# Mutating an antibody against a HigA family antidote protein

A lysine on a helix, flanked in sequence by another lysine and an aspartate, marks this site on the target, a HigA family addiction module antidote protein from Sphingobacteriaceae.

Target sequence: MNNQVLDHNGNEIEIEAFHPGEFLQEEIEERALLKKDVAKALDILPHHLSEIFAGKRNISAKMAVKLEKLFGSSAHYWLGLQMAFDLYQAKQQEEMVS

Starting antibody Fv: VH: QVQLQESGPGLVKPSETLSLTCTVSGFSITDGYWHWVRQAPGKGLEWLGVIEEDGDIKYNTPFTSRLTISVDTSKNQFSLKLSSVTAADTAVYYCARDTYDDDTHWGQGTLVTVSS VL: EIVLTQSPDFQSVTPKEKVTITCRASQSVLIFVHWYQQKPDQSPKLLIKHITELASGIPSRFSGSGSGTDFTLTINSLEAEDAATYYCQQTLYLPITFGQGTKLEIK

Predicted complex (target, then binder):
């Protein structure tokens, strides 16, 4: 009954399948921010920010607090996205073992 | 030592395309954030756009339909093309390099006059 | 678009006096405020980055302060070579914007 997120064609998107870095990248583009300035605001190197976008580096609680200051969205939102992804990955790993 | 040098025609006719090139020495064009900024005579500074370190290009909103910024890594150059120019586009045009730490270097600037 | 409003537009000052130039942003820009000096027929020169950080080679008589939306450039003992136009700049939000400038003359 509860439709969570839809793409441009109305298809349901499984949010937890995506690393939160993809949502961060979209937010940066929508707000017209320079990636170097976001990295500076998060107190990380630009390379580390690129790793987050690629799903190779996770969003920490420290980063989530800084994202709240930068965007206004709660730190719990960013950590929730990370937790959902981590759980999704763990469930996929368990299904492959059988 | 970093040096940036703007080059291109100093006089452009209305409705034509303004074309400038920034030649970079001292750093690779792939290392930094590369800006175009202009200044109309007696006026303030107006940012036009940037090439981010990963190759992404961002434009100032009023210019998105007329402005193209491009990179030639083999020549260590980046370029600006502004189409359909008018007298309002008469300005000194600067290229500039910026870094993560916001250490900034500017070219000397080149005056482009739009006139019949 | 973030509007930066400088004050004053123009100031005529006696050498060795203290000069204060203010910059107000239309919304918070965090630490991403920088100050430039531009002399006639020259390109802008970075003075201060990130509100308070003195750029390389800039004399210590220049300083910056502020937070949020209100920022200040201070010249503690004005020198003759400081006659120039001064601009604040914000870089947090695109488009990058500059204040309208403050022209500083020596009496």
């Amino acid at each position: 009954m509860n439709n969570q997120v839809l793409d441009h064609n109305g298809n349901e998107i499984e949010i937890e399948a995506f690393h939160p870095g993809e949502f961060l990248q979209e937010e940066i583009e929508e707000r017209a921010l320079l990636k170097k300035d976001v990295a500076k605001a998060l107190d990380i190197l630009p390379h580390h920010l690129s790793e987050i976008f690629a799903g190779k580096r996770n969003i920490s609680a420290k980063m989530a607090v800084k994202l709240e200051k930068l965007f206004g969205s709660s730190a719990h939102y960013w950590l929730g996205l990370q937790m959902a992804f981590d759980l999704y990955q763990a469930k996929q790993q368990e299904e492959m073992v059988s | 030592q970093v040096q940036l040098q703007e080059s291109g025609p100093g006089l452009v006719k209305p409705s034509e395309t303004l074309s400038l090139t920034c030649t970079v020495s001292g750093f690779s064009i792939t290392d930094g954030y590369w800006h175009w900024v202009r200044q109309a005579p007696g006026k303030g500074l107006e940012w036009l756009g940037v090439i981010e370190e990963d190759g992404d290009i961002k434009y100032n909103t009023p210019f998105t339909s007329r402005l193209t910024i491009s990179v030639d890594t083999s020549k260590n150059q980046f370029s600006l093309k502004l189409s359909s120019v008018t007298a309002a586009d008469t300005a000194v045009y600067y290229c500039a390099r910026d870094t993560y730490d916001d250490d900034t270097h500017w070219g000397q600037g080149t005056l482009v006059t739009v006139s019949s | 678009e973030i509007v930066l409003t400088q004050s004053p537009d123009f100031q005529s000052v006696t050498p060795k006096e203290k000069v204060t130039i203010t910059c107000r942003a239309s919304q918070s820009v965090l630490i991403f405020v920088h100050w430039y000096q531009q002399k006639p027929d020259q390109s802008p020169k970075l003075l201060i980055k990130h509100i308070t950080e003195l750029a390389s080679g800039i004399p210590s008589r220049f300083s910056g302060s502020g937070s949020g939306t209100d920022f200040t450039l201070t010249i503690n003992s004005l020198e003759a070579e400081d006659a120039a136009t001064y601009y604040c700049q914000q870089t947090l939000y695109l488009p990058i914007t500059f204040g309208q400038g403050t022209k500083l003359e020596i009496k």

Every structure and verdict here comes from prediction, not measurement. Antibody residues carry VH or VL and are numbered sequentially along each chain; all others are the target's. Each step is compared with the working design, the best so far, and only improvements carry forward.

## T to S at VL position 91

True or false: this variant is predicted to outperform the starting design. True, and it becomes the working design. The CDR-L3 threonine grazes target L34 and D37, while serine, a methyl group smaller, grazes only D37. Such faint contacts do not explain the gain.

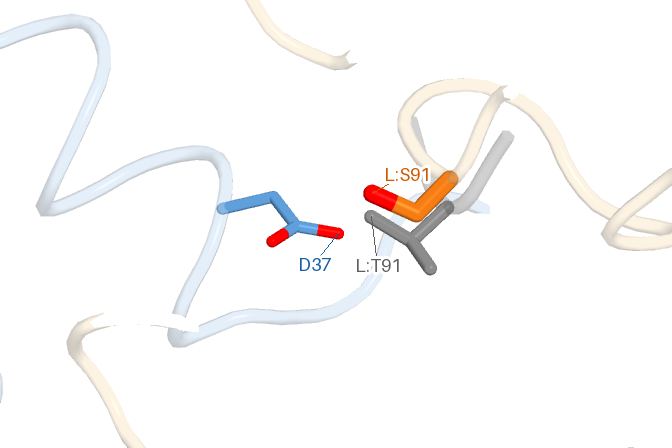
T (gray) to S (orange) at VL position 91, with target D37 in blue. Throughout, dashed lines are the polar contacts of just the one model drawn; the text counts only contacts that most of the models share.

## I to D at VL position 31

Would this mutation set predicted binding back? No, it advances it and is kept. The CDR-L1 isoleucine rests against target K40, whereas aspartate makes no lasting contact. However, K40 gains a salt bridge with VH D102 and a hydrogen bond with the VH Y100 backbone, so the benefit may be indirect.

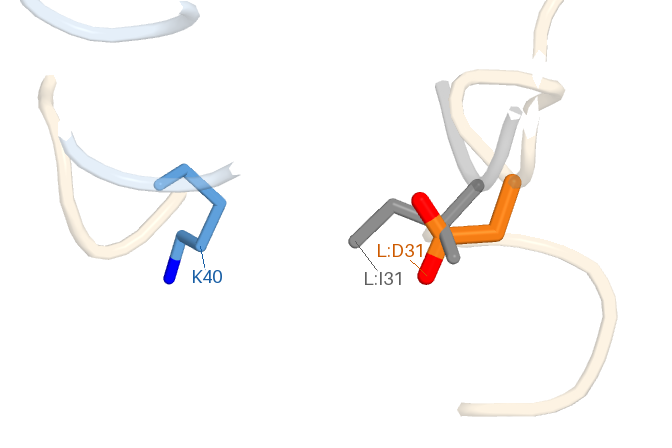
I to D at VL position 31, with target K40.

## D to M at VH position 54

Assume methionine goes in here. Is binding predicted to drop? Yes, it is. The CDR-H2 aspartate forms a salt bridge with target K35, but uncharged methionine finds no stable partner. VH D102 also loses its bridge to K40. Lost charge pairing is the likely cost.

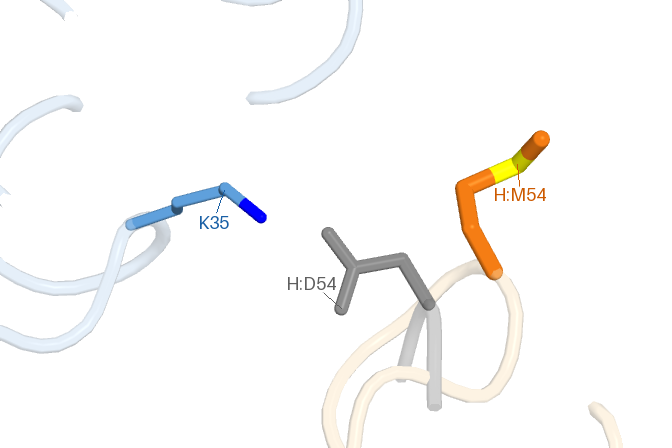
D to M at VH position 54, with target K35.

## Y to K at VH position 33

Is this mutation beneficial, detrimental or neutral? Severely detrimental, by prediction. The CDR-H1 tyrosine lies against target L34 and K36 and hydrogen-bonds to the K36 backbone. The variant cannot be placed reliably, so its contacts are unknown, though trading a ring for a positive charge near K36 is plausibly unfavorable.

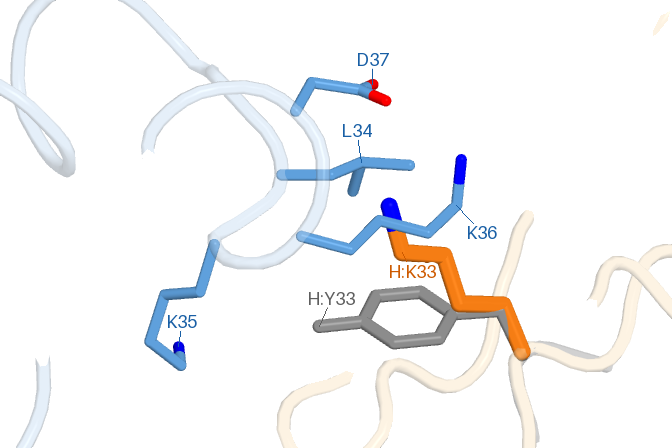
Y to K at VH position 33, overlaid on the earlier design's pose, with target L34, K35, K36 and D37.

## L to Q at VL position 92

Would glutamine tighten or loosen the modelled grip? Loosen it greatly. The CDR-L3 leucine sits against target L70, while glutamine only skims A32, L33 and L70. VH Y33 and VL F32 lose contacts too. A polar amide seems ill suited to this hydrophobic patch.

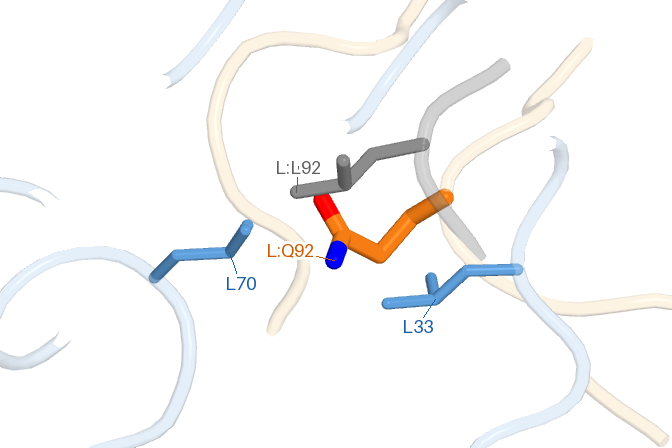
L to Q at VL position 92, with target L33 and L70.

## D to F at VH position 56

Which way does predicted affinity move with this mutation? Downward. The CDR-H2 aspartate pairs with the charge of target K35, which phenylalanine merely brushes. New packing between VL H50 and K40 apparently cannot replace the salt bridge.

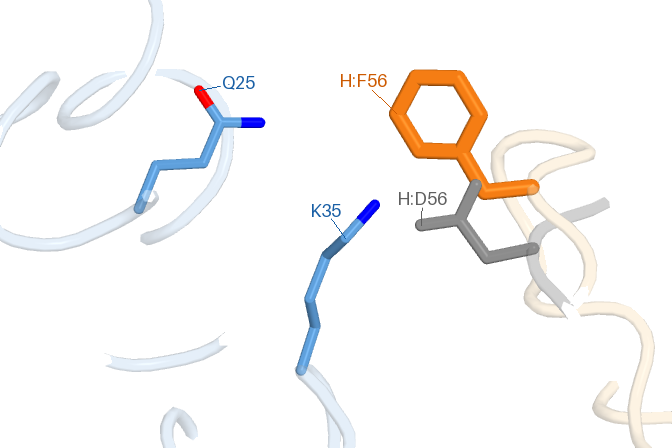
D to F at VH position 56, with target Q25 and K35.

## D to T at VH position 98

True or false: this variant is expected to bind better than the working design. False, it underperforms. The CDR-H3 aspartate's salt bridge with target K36 gives way to a glancing touch. VH D102 picks up K36 but sits near the like charge of D37, probably a poor exchange.

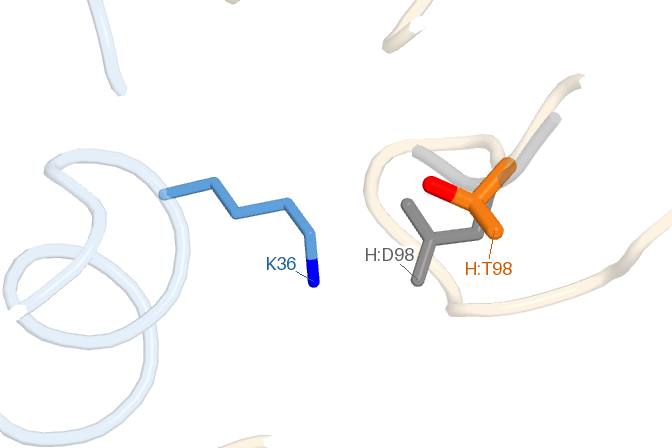
D to T at VH position 98, with target K36.

## D to S at VH position 98

Would serine here be a step backward? Yes, predicted binding worsens. The bridge to target K36 again disappears, and, as with threonine, VH Y33 loses its L34 packing and K36 backbone hydrogen bond. A hydroxyl seems no substitute for the charge.

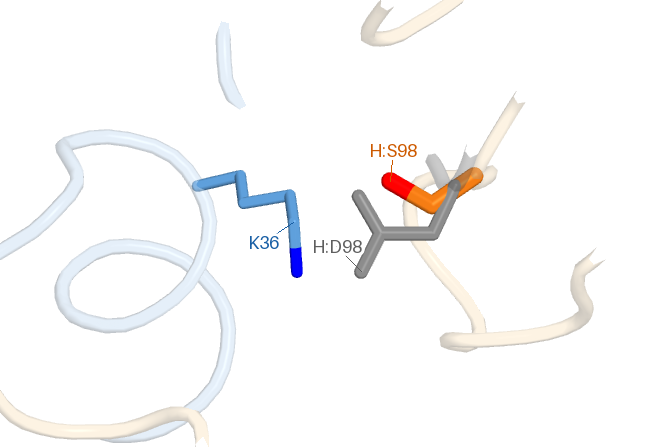
D to S at VH position 98, with target K36.

## T to W at VH position 99

Suppose tryptophan is introduced. Is binding predicted to fall? Yes, steeply. The CDR-H3 threonine lightly touches target K36. Tryptophan holds no steady contact, and neighboring VH Y100 loses its hold on A39 and K40, suggesting that the bulk disturbs the loop.

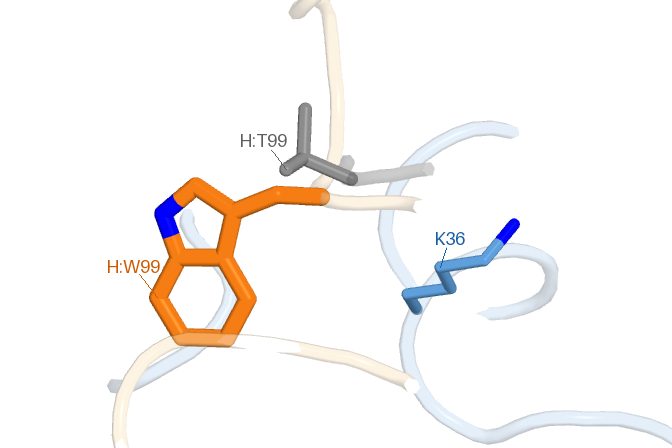
T to W at VH position 99, with target K36.

## Y to I at VH position 100

Which word fits the predicted effect: beneficial, detrimental or neutral? Detrimental, by a wide margin. This CDR-H3 tyrosine spans target K36, A39, K40, L45 and P46, and hydrogen-bonds to K40 and the I44 backbone. Isoleucine retains only P46, probably because a short, branched side chain lacks the reach.

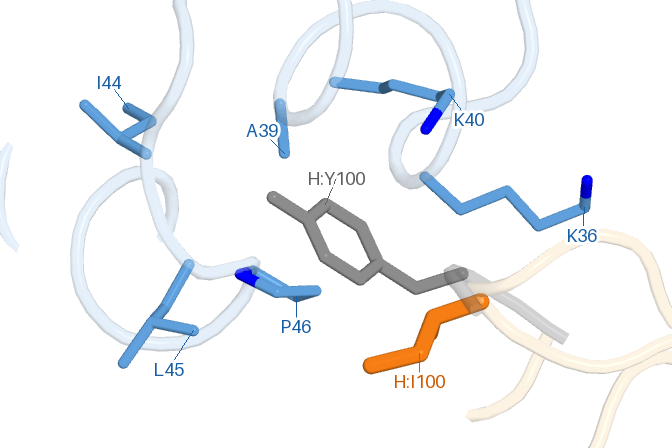
Y to I at VH position 100, with target K36, A39, K40, I44, L45 and P46.

## F to N at VL position 32

Does asparagine strengthen or weaken the computed hold on the target? It weakens it. The CDR-L1 phenylalanine covers target D37, K40 and A41, while asparagine scarcely reaches D37. The small amide presumably cannot match a broad ring against this helix.

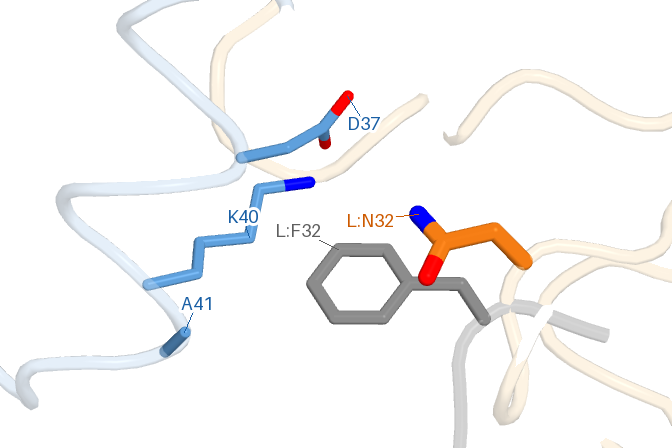
F to N at VL position 32, with target D37, K40 and A41.

## H to E at VL position 50

Where does expected affinity go with glutamate? Down. The CDR-L2 histidine hardly meets target K40, whereas glutamate packs against it and forms a salt bridge. Yet VH D102 loses its own bridge to K40, so the new acid may simply compete for that lysine.

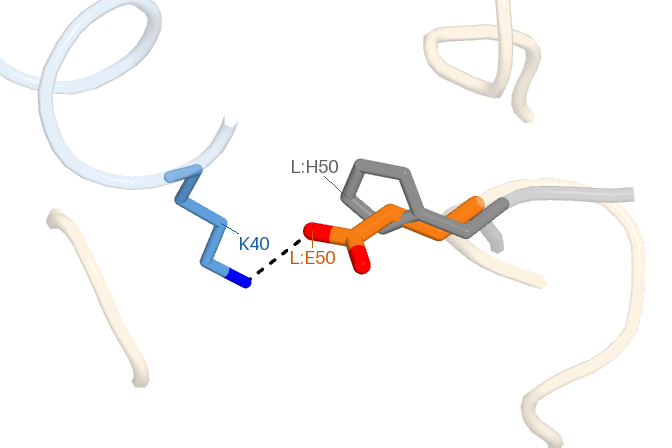
H to E at VL position 50, with target K40.

## F to Y at VL position 32

True or false: tyrosine here beats the working design in predicted binding. False, it falls short. The ring keeps target D37 but gives up K40 and A41, and VL L92 leaves L70. The added hydroxyl may prevent the ring from seating as phenylalanine does.

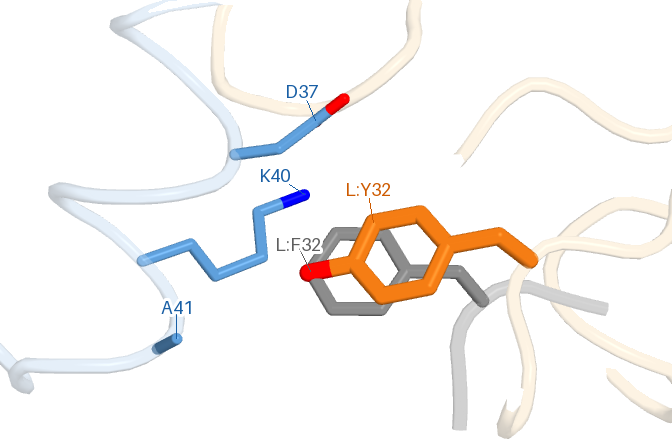
F to Y at VL position 32, with target D37, K40 and A41.

## Y to M at VH position 100

Is methionine a setback for this binder? Yes, modelled binding declines. It preserves packing against target A39, K40 and P46, but not K36 or L45, and the hydrogen bonds vanish. Its flexible reach may explain why it costs less than isoleucine.

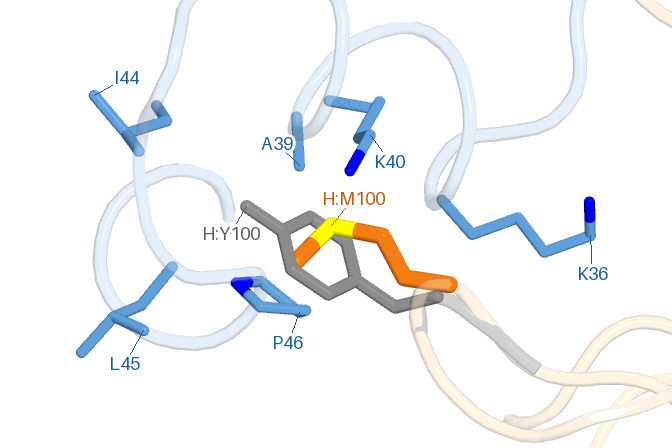
Y to M at VH position 100, with target K36, A39, K40, I44, L45 and P46.

## D to Y at VH position 56

Assume tyrosine takes this place. Is binding predicted to drop? Yes, sharply. The salt bridge to target K35 dwindles to a faint touch, and K40 loses its hydrogen bond with VH Y100 and bridge with VH D102. As with phenylalanine, the missing charge probably matters, and the wider disruption may add to the cost.

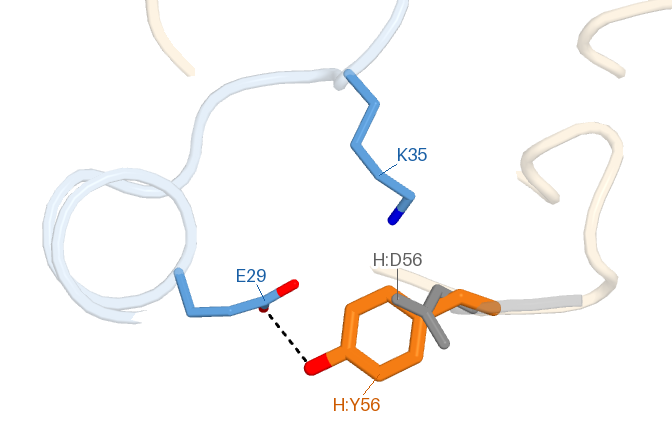
D to Y at VH position 56, with target E29 and K35.

## L to F at VL position 92

Is the prediction for phenylalanine beneficial, detrimental or neutral? Beneficial, and it joins the working design. Leucine's contact with target L70 is exchanged for packing against L33, D37 and A41. Together with the glutamine result, this suggests that the patch rewards a broad nonpolar surface.

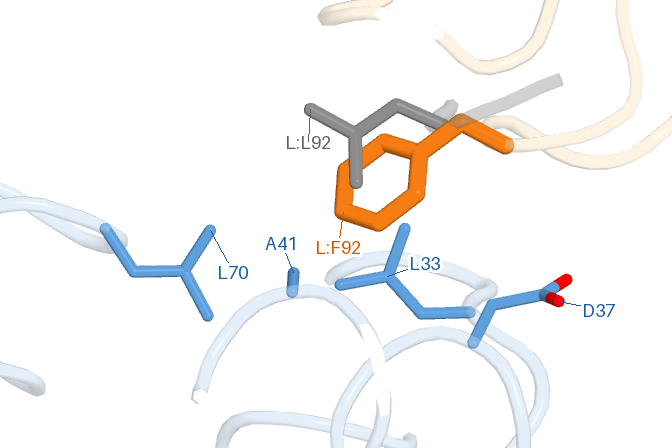
L to F at VL position 92, with target L33, D37, A41 and L70.

## T to D at VH position 99

Would aspartate tighten or loosen the predicted grip? Likely neither, so threonine stays. Both only graze target K36, and the added charge yields no salt bridge. Unlike tryptophan, a small side chain appears to be tolerated.

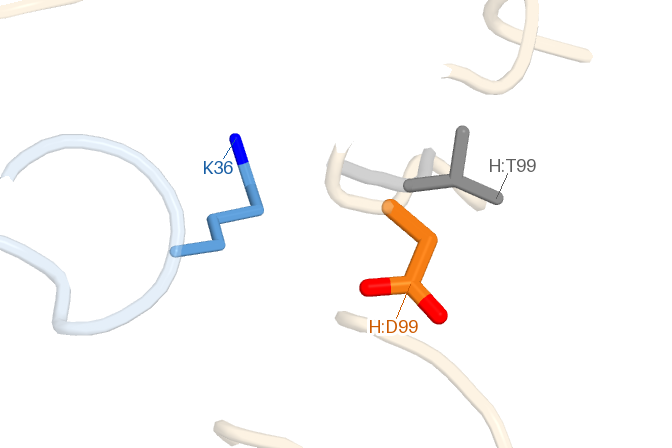
T to D at VH position 99, with target K36.

## The resulting design

The best design combines I to D at VL position 31, T to S at VL position 91 and L to F at VL position 92. Its predicted binding is far better than that of the starting design, and its interface is modelled with confidence.

Final sequence: VH: QVQLQESGPGLVKPSETLSLTCTVSGFSITDGYWHWVRQAPGKGLEWLGVIEEDGDIKYNTPFTSRLTISVDTSKNQFSLKLSSVTAADTAVYYCARDTYDDDTHWGQGTLVTVSS VL: EIVLTQSPDFQSVTPKEKVTITCRASQSVLDFVHWYQQKPDQSPKLLIKHITELASGIPSRFSGSGSGTDFTLTINSLEAEDAATYYCQQSFYLPITFGQGTKLEIK

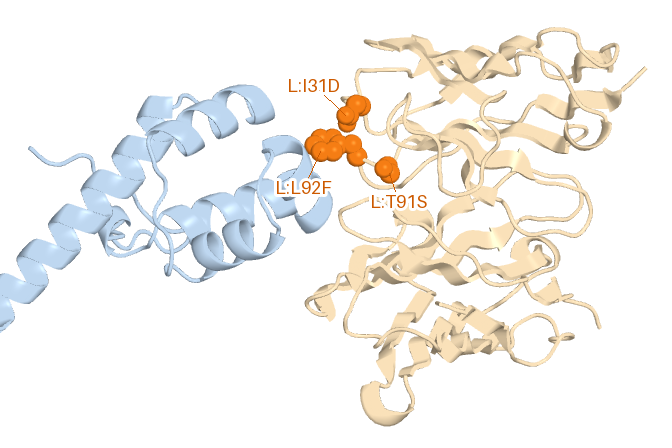
The whole final complex, with the target pale blue, the binder pale orange and the mutated side chains as orange spheres.

## What this target wants

The predictions favor acids facing the target's lysines: aspartates at VH positions 54 and 56 for K35, and at VH position 98 for K36. Around them, they favor aromatic rings, with tyrosines at VH positions 33 and 100 to pack and hydrogen-bond to the target backbone, and phenylalanines at VL positions 32 and 92 to cover the surface around D37 and A41. Aspartate at VL position 31 and serine at VL position 91 are also preferred, despite little direct contact.

They disfavor removing those salt bridges, replacing the rings (even F to Y at VL position 32), putting a polar amide at VL position 92, crowding VH position 99, or adding an acid at VL position 50, where target K40 already has a partner.